Let's begin with the surface the binder covers. Our target is a DUF370 domain-containing protein from Bacillota. It presents an exposed, hydrophobic strand, with a helix alongside and charged residues around the rim.

Here is the target: MFLHLGADTVIPLRNVIAIFDLKIAGSAITEKYIKKVKSMNKTIDISDNNAKSFIITDQNVYLSAISSQTLKKRAGHIAVGDEEYGG

And here is our starting minibinder, 76 residues long: NEEKLLEFMKKLFKEIRKKYPGLIIFIEFDPAGFGNPDYAKELAKELKEELLKNGVKEKDAQAYYDKFIAFIAELQ

Co-folded model of the target and the binder:
């Protein structure tokens, strides 16, 4: 089972540890935080400068332009197919 | 310090996944709250609630919450 992170990037769902939603995407504070994360971690940025979520895996961190709410729905569709809760 | 909090959270989440394989933790994170102990406590509460919603045993969810709170206390 795979999770699509955007930009033609898919990863095995089992590798995903946590997904953080960035509530203030695009702010100067958010950009400063993103630079720190990149310096501390092996980070793969597929957000095209519009990061909305961090995806933490066993090996690295992904920055995605897809919200954590959307990624949660994608993960739930793979496992159960329940589409009714928030998004 | 923001680096220590992120590294602690990654370590804790890896520990949780070892006991609950396939669990994916979803957390709302506001970078503006970075370094604020009160916000860090809210994150710990959010974590516990997320774990309970996903079927983590109450005793385990409480233990993970307690570890997070203890870590926050060490940062102060």
């Amino acid at each position: 089972m795979f999770l699509h992170l955007g930009a033609d990037t898919v990863i095995p769902l089992r590798n995903v540890i946590a997904i953080f939603d960035l509530k203030i995407a695009g702010s100067a504070i958010t950009e400063k935080y993103i630079k720190k994360v990149k310096s501390m971690n092996k980070t793969i940025d597929i957000s095209d400068n519009n990061a909305k979520s961090f995806i933490i895996t066993d090996q690295n961190v992904y920055l995605s332009a897809i919200s954590s709410q959307t990624l949660k729905k994608r993960a739930g569709h793979i496992a159960v197919g329940d589409e009714e809760y928030g998004g | 310090n923001e680096e220590k909090l992120l590294e602690f959270m990654k370590k804790l989440f890896k520990e949780i996944r070892k006991k609950y394989p396939g669990l994916i933790i979803f957390i709302e994170f506001d970078p503006a709250g970075f370094g604020n102990p009160d916000y860090a406590k809210e994150l710990a509460k959010e974590l516990k609630e997320e774990l309970l919603k996903n079927g983590v045993k109450e005793k385990d969810a409480q233990a993970y919450y307690d570890k997070f709170i203890a870590f926050i206390a060490e940062l102060q």

One binder strand pairs with the target's Ile19, Asp21 and Lys23, while the binder's first helix lies across the target's Ile17, Phe20, Met40 and Ile56. Every structure is a model, and every outcome a prediction drawn from it, not a measurement. We compare each mutant of the binder with the best design so far, which I'll call the reference.

## E2D+P31A

The binder's Glu2 forms a salt bridge with the target's Lys36, and its Pro31 rests against the target's Thr30 and Tyr33. With both mutations, predicted affinity roughly matches the reference, which we keep. The shorter Asp2 loses the salt bridge, and Ala31 no longer reaches Tyr33. Either these contacts matter little, or small gains along the binder's first helix compensate.

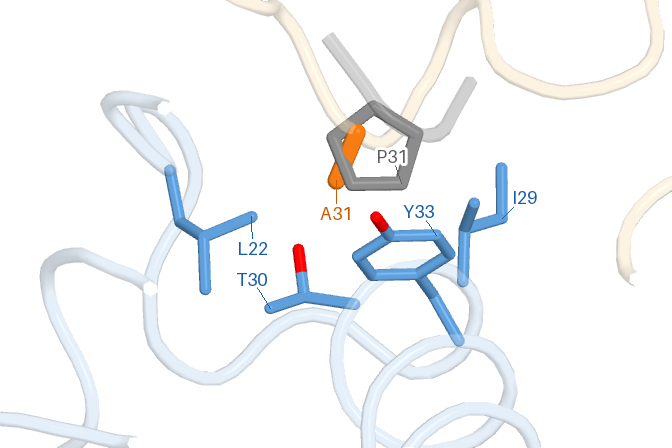
P31A near the target's Thr30 and Tyr33, with the old side chain gray, the new one orange and target residues blue. In every panel, a dashed line is a polar contact in that particular model; a bond that most other predictions lack is treated as absent in the text.

## F13W+R17Q+I25V+D30V

The binder's Phe13 sits on the target's Ile17, Ala18 and Phe20, and its Arg17 bonds to the target's Arg14 backbone and Asp58. Its Ile25 pairs with the target strand, while its Asp30 only grazes the target. Probably, these mutations leave the binder holding less tightly, so we drop them. No reliable complex emerges. Tryptophan may crowd the site, and glutamine cannot form a salt bridge, but we can't separate the causes.

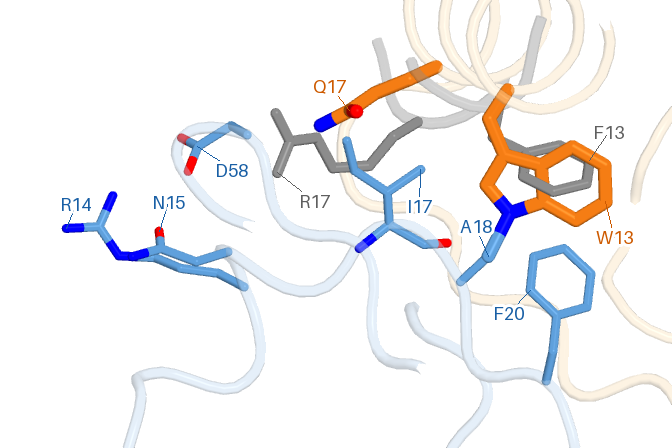
F13W and R17Q, with the target's Arg14, Ile17, Ala18, Phe20 and Asp58.

## L6Y+K14H

In the binder's first helix, Leu6 touches the target's Met40, and Lys14 the target's Ile17. With L6Y+K14H, the binder likely ranks alongside the reference, which stands. Both contacts survive, and Tyr6 adds a hydrogen bond to the target's Asn41. That may bring little because water already satisfies exposed polar groups.

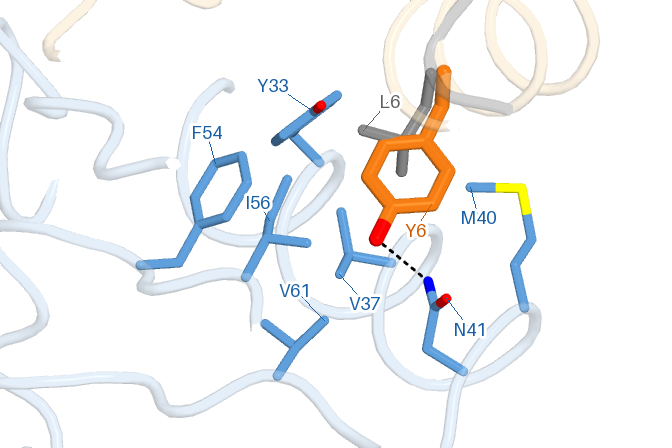
L6Y beside the target's Met40 and Asn41.

## L6F+L23W+E28L+F29V

The binder's Leu6 meets the target's Met40, and its Leu23 and Glu28 hardly engage. Its strand residue Phe29 covers the target's Phe20 and Tyr33. Predicted affinity is about unchanged, and we keep the reference. Val29 retains the backbone pairing but loses Tyr33, while Phe6 reaches the target's Phe20 and Ile56, Leu28 meets the target's Asp21 and Lys23, and Trp23 stays clear. Gains and losses may cancel.

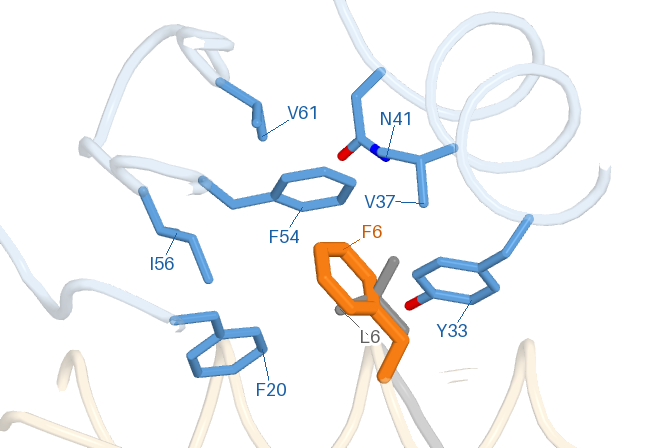
L6F, with the target's Phe20 and Ile56.

## L6R+K10L+I25Y+F29L

Besides the binder's Leu6, Ile25 and Phe29, this mutant changes its Lys10, which bonds to the target's Asn41 and leans on the target's Ile56. Probably, it binds less tightly, and we set it aside. The model finds no convincing placement. Arginine near a hydrophobic patch or a bulky tyrosine in the strand could be responsible, but neither is tested alone.

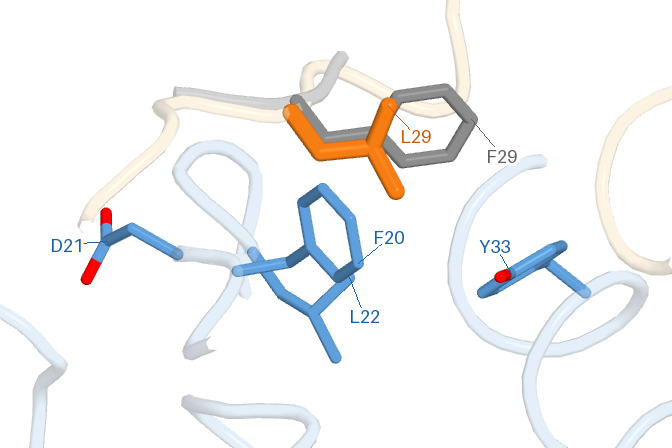
F29L, with the target's Phe20 and Tyr33.

## F13E+D30S

We return to the binder's Phe13, on the target's Ile17, Ala18 and Phe20, and to its loosely engaged loop residue Asp30. With F13E+D30S, the binder likely ranks below the reference, which stays. The complex cannot be modelled with confidence. Burying a carboxylate among hydrophobic groups is costly, so I suspect Glu13, although Ser30 may contribute.

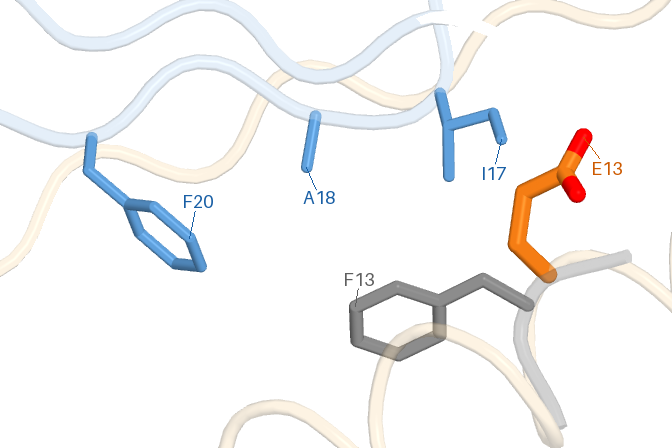
F13E, with the target's Ile17, Ala18 and Phe20.

## E2Y+E3L+I25G+I27Y

The binder's Glu2 and Glu3 touch the target's Lys36 and Met40, respectively. Its Ile25 and Ile27 pair with the target strand, Ile27 also contacting the target's Phe20. Computed affinity is level with the reference, so nothing carries forward. Tyr2 gives up the salt bridge but reaches the target's Tyr33, and Leu3 keeps Met40. Gly25 and Tyr27 preserve the pairing, presumably because those hydrogen bonds belong to the backbone.

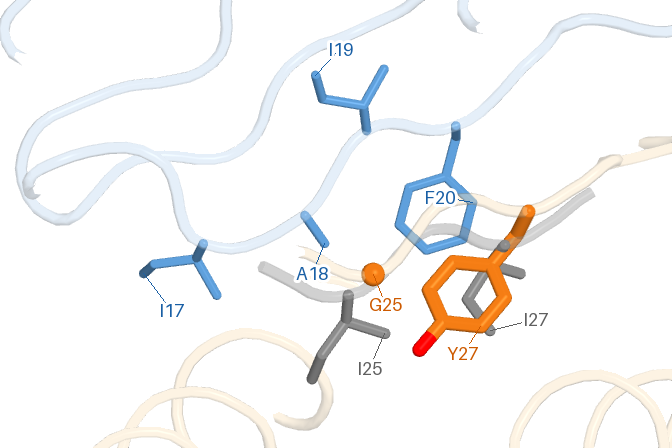
I27Y and I25G, with the target's Ile17, Ala18, Ile19 and Phe20.

## F26Y+E28N+F29L+F34L

The binder's Phe26 lies against the target's Ile19 and Lys72, and its Glu28 brushes the target's Asp21. Its Phe29 and loop residue Phe34 share the target's Tyr33. Probably, these mutations tighten binding, and this becomes our reference.

Tyr26 and Leu34 keep the old contacts, Asn28 meets the target's Lys23, and Leu29 adds the target's Phe54. Leucine may fit that hydrophobic patch better, and removing a negative charge near Asp21 could help. Notice that F29L also appeared in a mutant predicted to be weaker, so the credit belongs to the group.

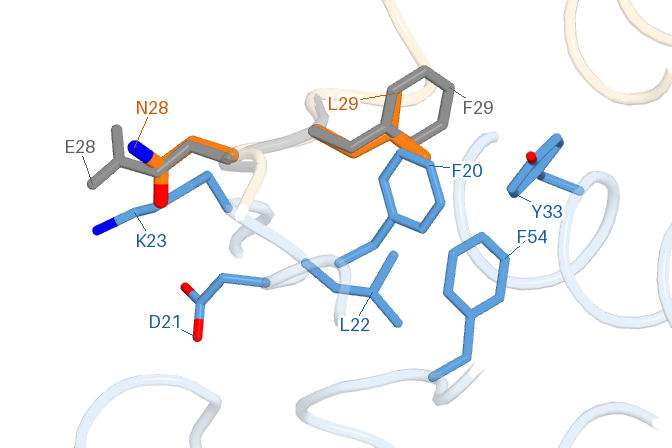
F29L and E28N, with the target's Phe20, Lys23, Tyr33 and Phe54.

## N28K

The binder's new Asn28 rests against the target's Lys23. With N28K, the binder likely ranks alongside the reference, so asparagine stays. Lys28 leaves Lys23 and only skims the target's Asp21, suggesting that this side chain contributes little here.

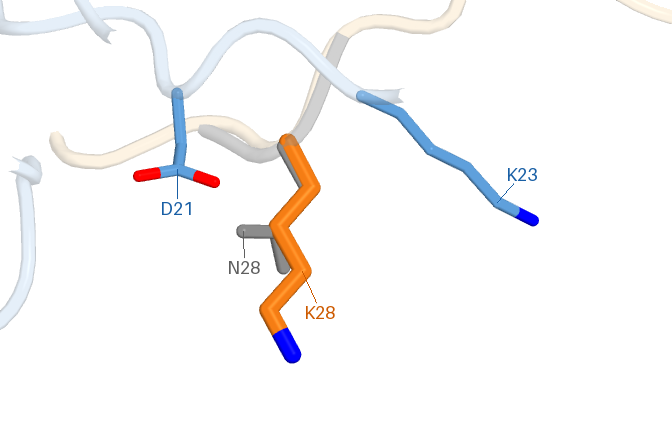
N28K near the target's Asp21 and Lys23.

## I27M

The binder's Ile27 makes backbone bonds to the target's Ile19 and Asp21, and its side chain meets the target's Phe20. With methionine, predicted affinity rises, and we adopt the mutation. The partners are the same, so they don't explain the gain. Perhaps a longer, flexible side chain settles better against the ring.

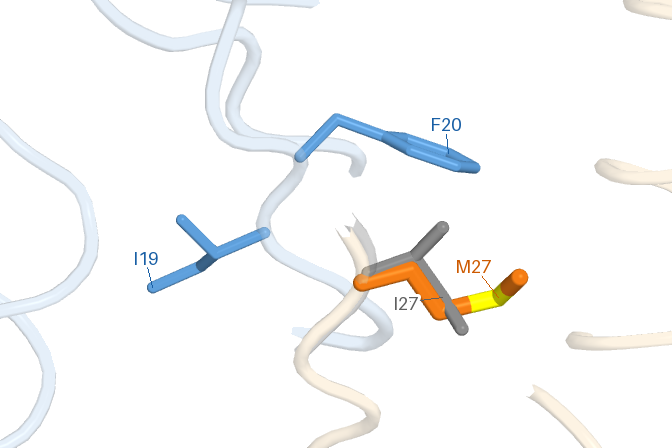
I27M, with the target's Ile19 and Phe20.

## I24L

Just before its strand, the binder's Ile24 nestles against the target's Leu13 and Val16. Probably, I24L leaves the binder holding far less tightly, so isoleucine stays. Leu24 keeps Val16 but trades Leu13 for the target's Ile17 and Ile19. These side chains are isomers, so the site appears to read shape, including where the chain branches.

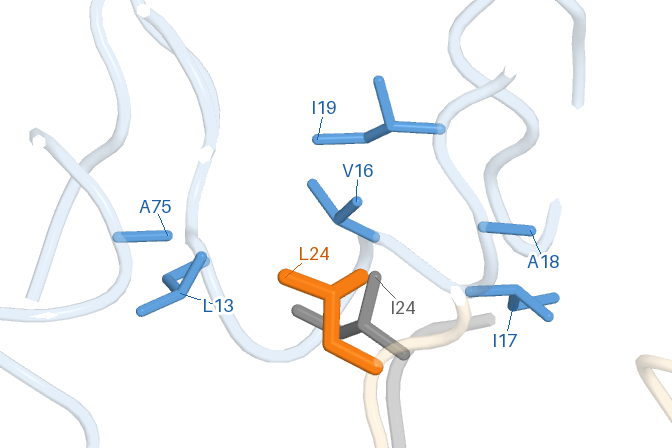
I24L among the target's Leu13, Val16, Ile17 and Ile19.

## E7P+K10I

In the first helix, the binder's Glu7 touches the target's Met40, and its Lys10 meets the target's Asn41 and Ile56. With E7P+K10I, the binder likely ranks above the reference, and takes its place.

Pro7 loses contact, Ile10 keeps only Ile56, and the binder's Asn28 gains a hydrogen bond to the target's Lys23. A hydrophobic neighbor may suit Ile56, though leucine here belonged to a mutant predicted to be weaker. Proline usually strains a helix, and we can't isolate its role.

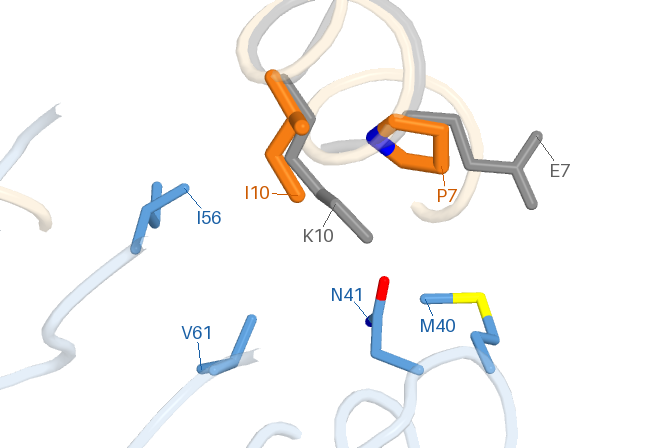
K10I and E7P, with the target's Met40, Asn41 and Ile56.

## E3S+F13L+Y26R+L29V

The binder's Glu3 now forms a salt bridge with the target's Lys36. Its Phe13, Tyr26 and Leu29 cover hydrophobic residues on and beside the target strand. Predicted affinity falls sharply, and the reference stands. Ser3 loses the salt bridge, and on the target, Leu13 of the binder lets go of Ile56, Arg26 of Ile19, and Val29 of Tyr33 and Phe54. Valine was tolerated earlier, so the accumulated losses are the likelier cause.

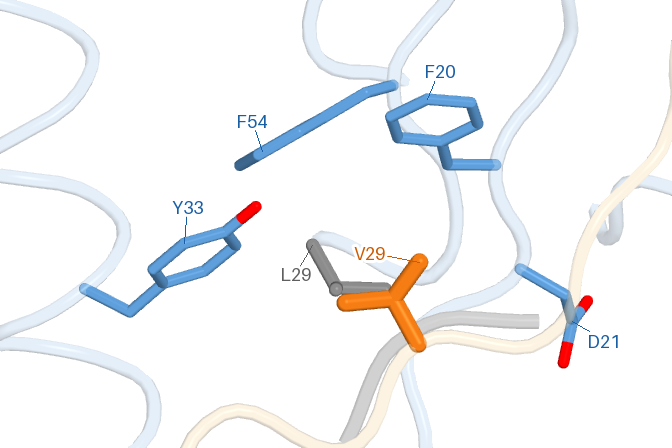
L29V, with the target's Phe20, Tyr33 and Phe54.

## E3D+Y64F

Again we change the binder's Glu3, partner of the target's Lys36, along with its Tyr64, which lies off the interface. Probably, binding is about as tight, and we keep the reference. Asp3 touches the target's Lys36 and Met40 without a salt bridge, and Phe64 stays clear. That bridge seems dispensable.

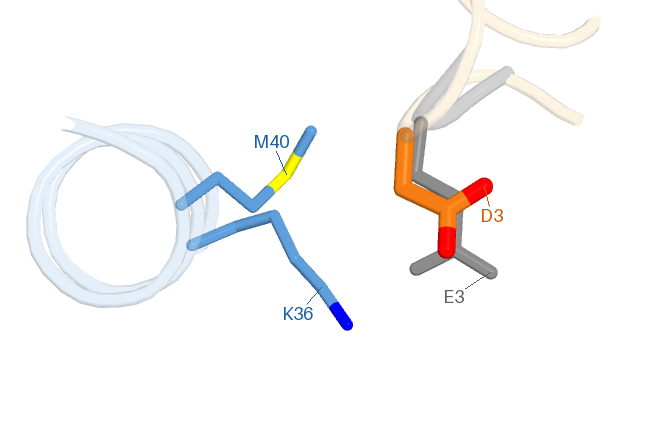
E3D beside the target's Lys36 and Met40.

## Y26S+N28P+P37V+D66N

The binder's Tyr26 spans the target's Ile19 and Lys72, and its Asn28 bonds to the target's Lys23. Its Pro37 and Asp66 make no lasting contact. With these mutations, the binder likely ranks below the reference, so we discard them. Ser26 loses Ile19, Pro28 loses the hydrogen bond, and the other two remain uninvolved. Less hydrophobic cover and a proline within the strand are both plausible costs.

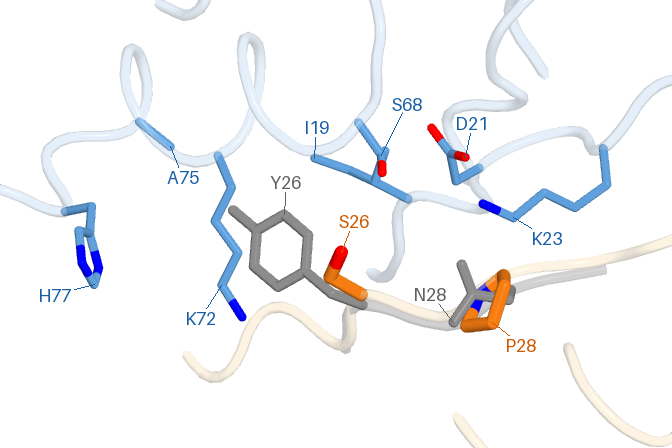
Y26S and N28P, with the target's Ile19, Lys23 and Lys72.

## M27V

The binder's Met27 pairs with the target strand and lies against the target's Phe20. With valine, predicted affinity decreases, so methionine stays. Val27 keeps those partners, but the binder's Phe13 loses the target's Ile56, and its Arg17 and Asn28 each give up a hydrogen bond, despite gains elsewhere. Since methionine beats both isoleucine and valine in the predictions, and tyrosine was tolerated in company, reach may matter here.

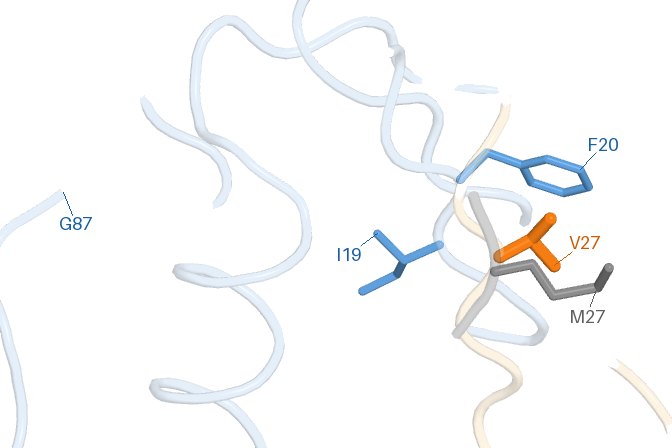
M27V, with the target's Ile19 and Phe20.

## E2M+R17K+L29P+D30Y

The binder's Glu2 grazes the target's Lys36, and its Arg17 bonds to the backbone of the target's Arg14 and Val16. Its Leu29 pairs with the target's Asp21 and Lys23, and its Asp30 touches that lysine. Probably, these mutations weaken binding greatly, and the reference stands.

Met2 makes no contact, Lys17 loses Arg14, and Tyr30 stays on Lys23. Pro29 loses the backbone pairing, along with the target's Tyr33 and Phe54. Proline has no amide hydrogen to donate, making it my main suspect.

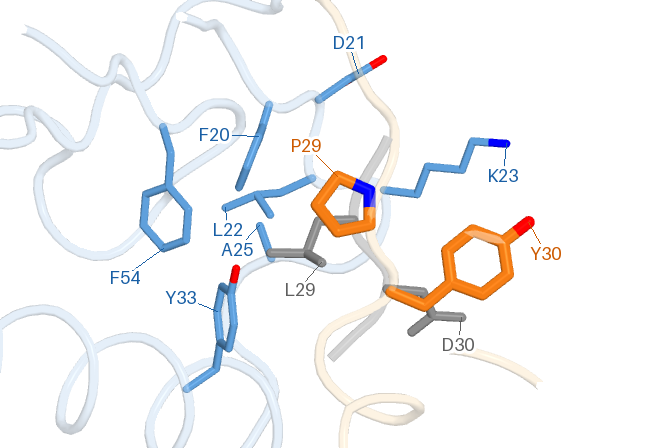
L29P and D30Y, with the target's Phe20, Asp21, Lys23, Tyr33 and Phe54.

## What this target wants

The best design carries E7P+K10I+F26Y+I27M+E28N+F29L+F34L and is predicted to bind far better than the start, with a confidently modelled interface.

Here is its sequence: NEEKLLPFMIKLFKEIRKKYPGLIIYMNLDPAGLGNPDYAKELAKELKEELLKNGVKEKDAQAYYDKFIAFIAELQ

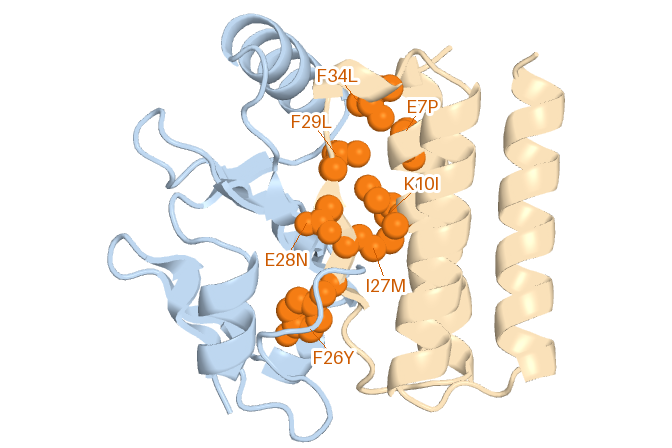
The final complex, with the target pale blue, the binder pale orange and side chains that differ from the start as orange spheres.

The predictions favor a binder strand that pairs through positions 25, 27 and 29, with hydrophobic side chains covering the target's Phe20 and its surroundings. The clearest preferences, from single mutations, are methionine at binder position 27 and isoleucine at 24, against the target's Leu13 and Val16.

On evidence from combined mutations, they also favor the binder's Phe13 over the target's Ala18 and Phe20, an aromatic ring at 26 over the target's Ile19, and Leu29 reaching the target's Tyr33 and Phe54. The binder's Ile10 appears to suit the target's Ile56, and its Arg17 the backbone near the target's Arg14.

Binder positions 2 and 3 look forgiving, and their salt bridges optional. The predictions argue against leucine at 24 and valine at 27 and, less directly, against a charge at 13, loss of the ring at 26, or proline in the pairing strand.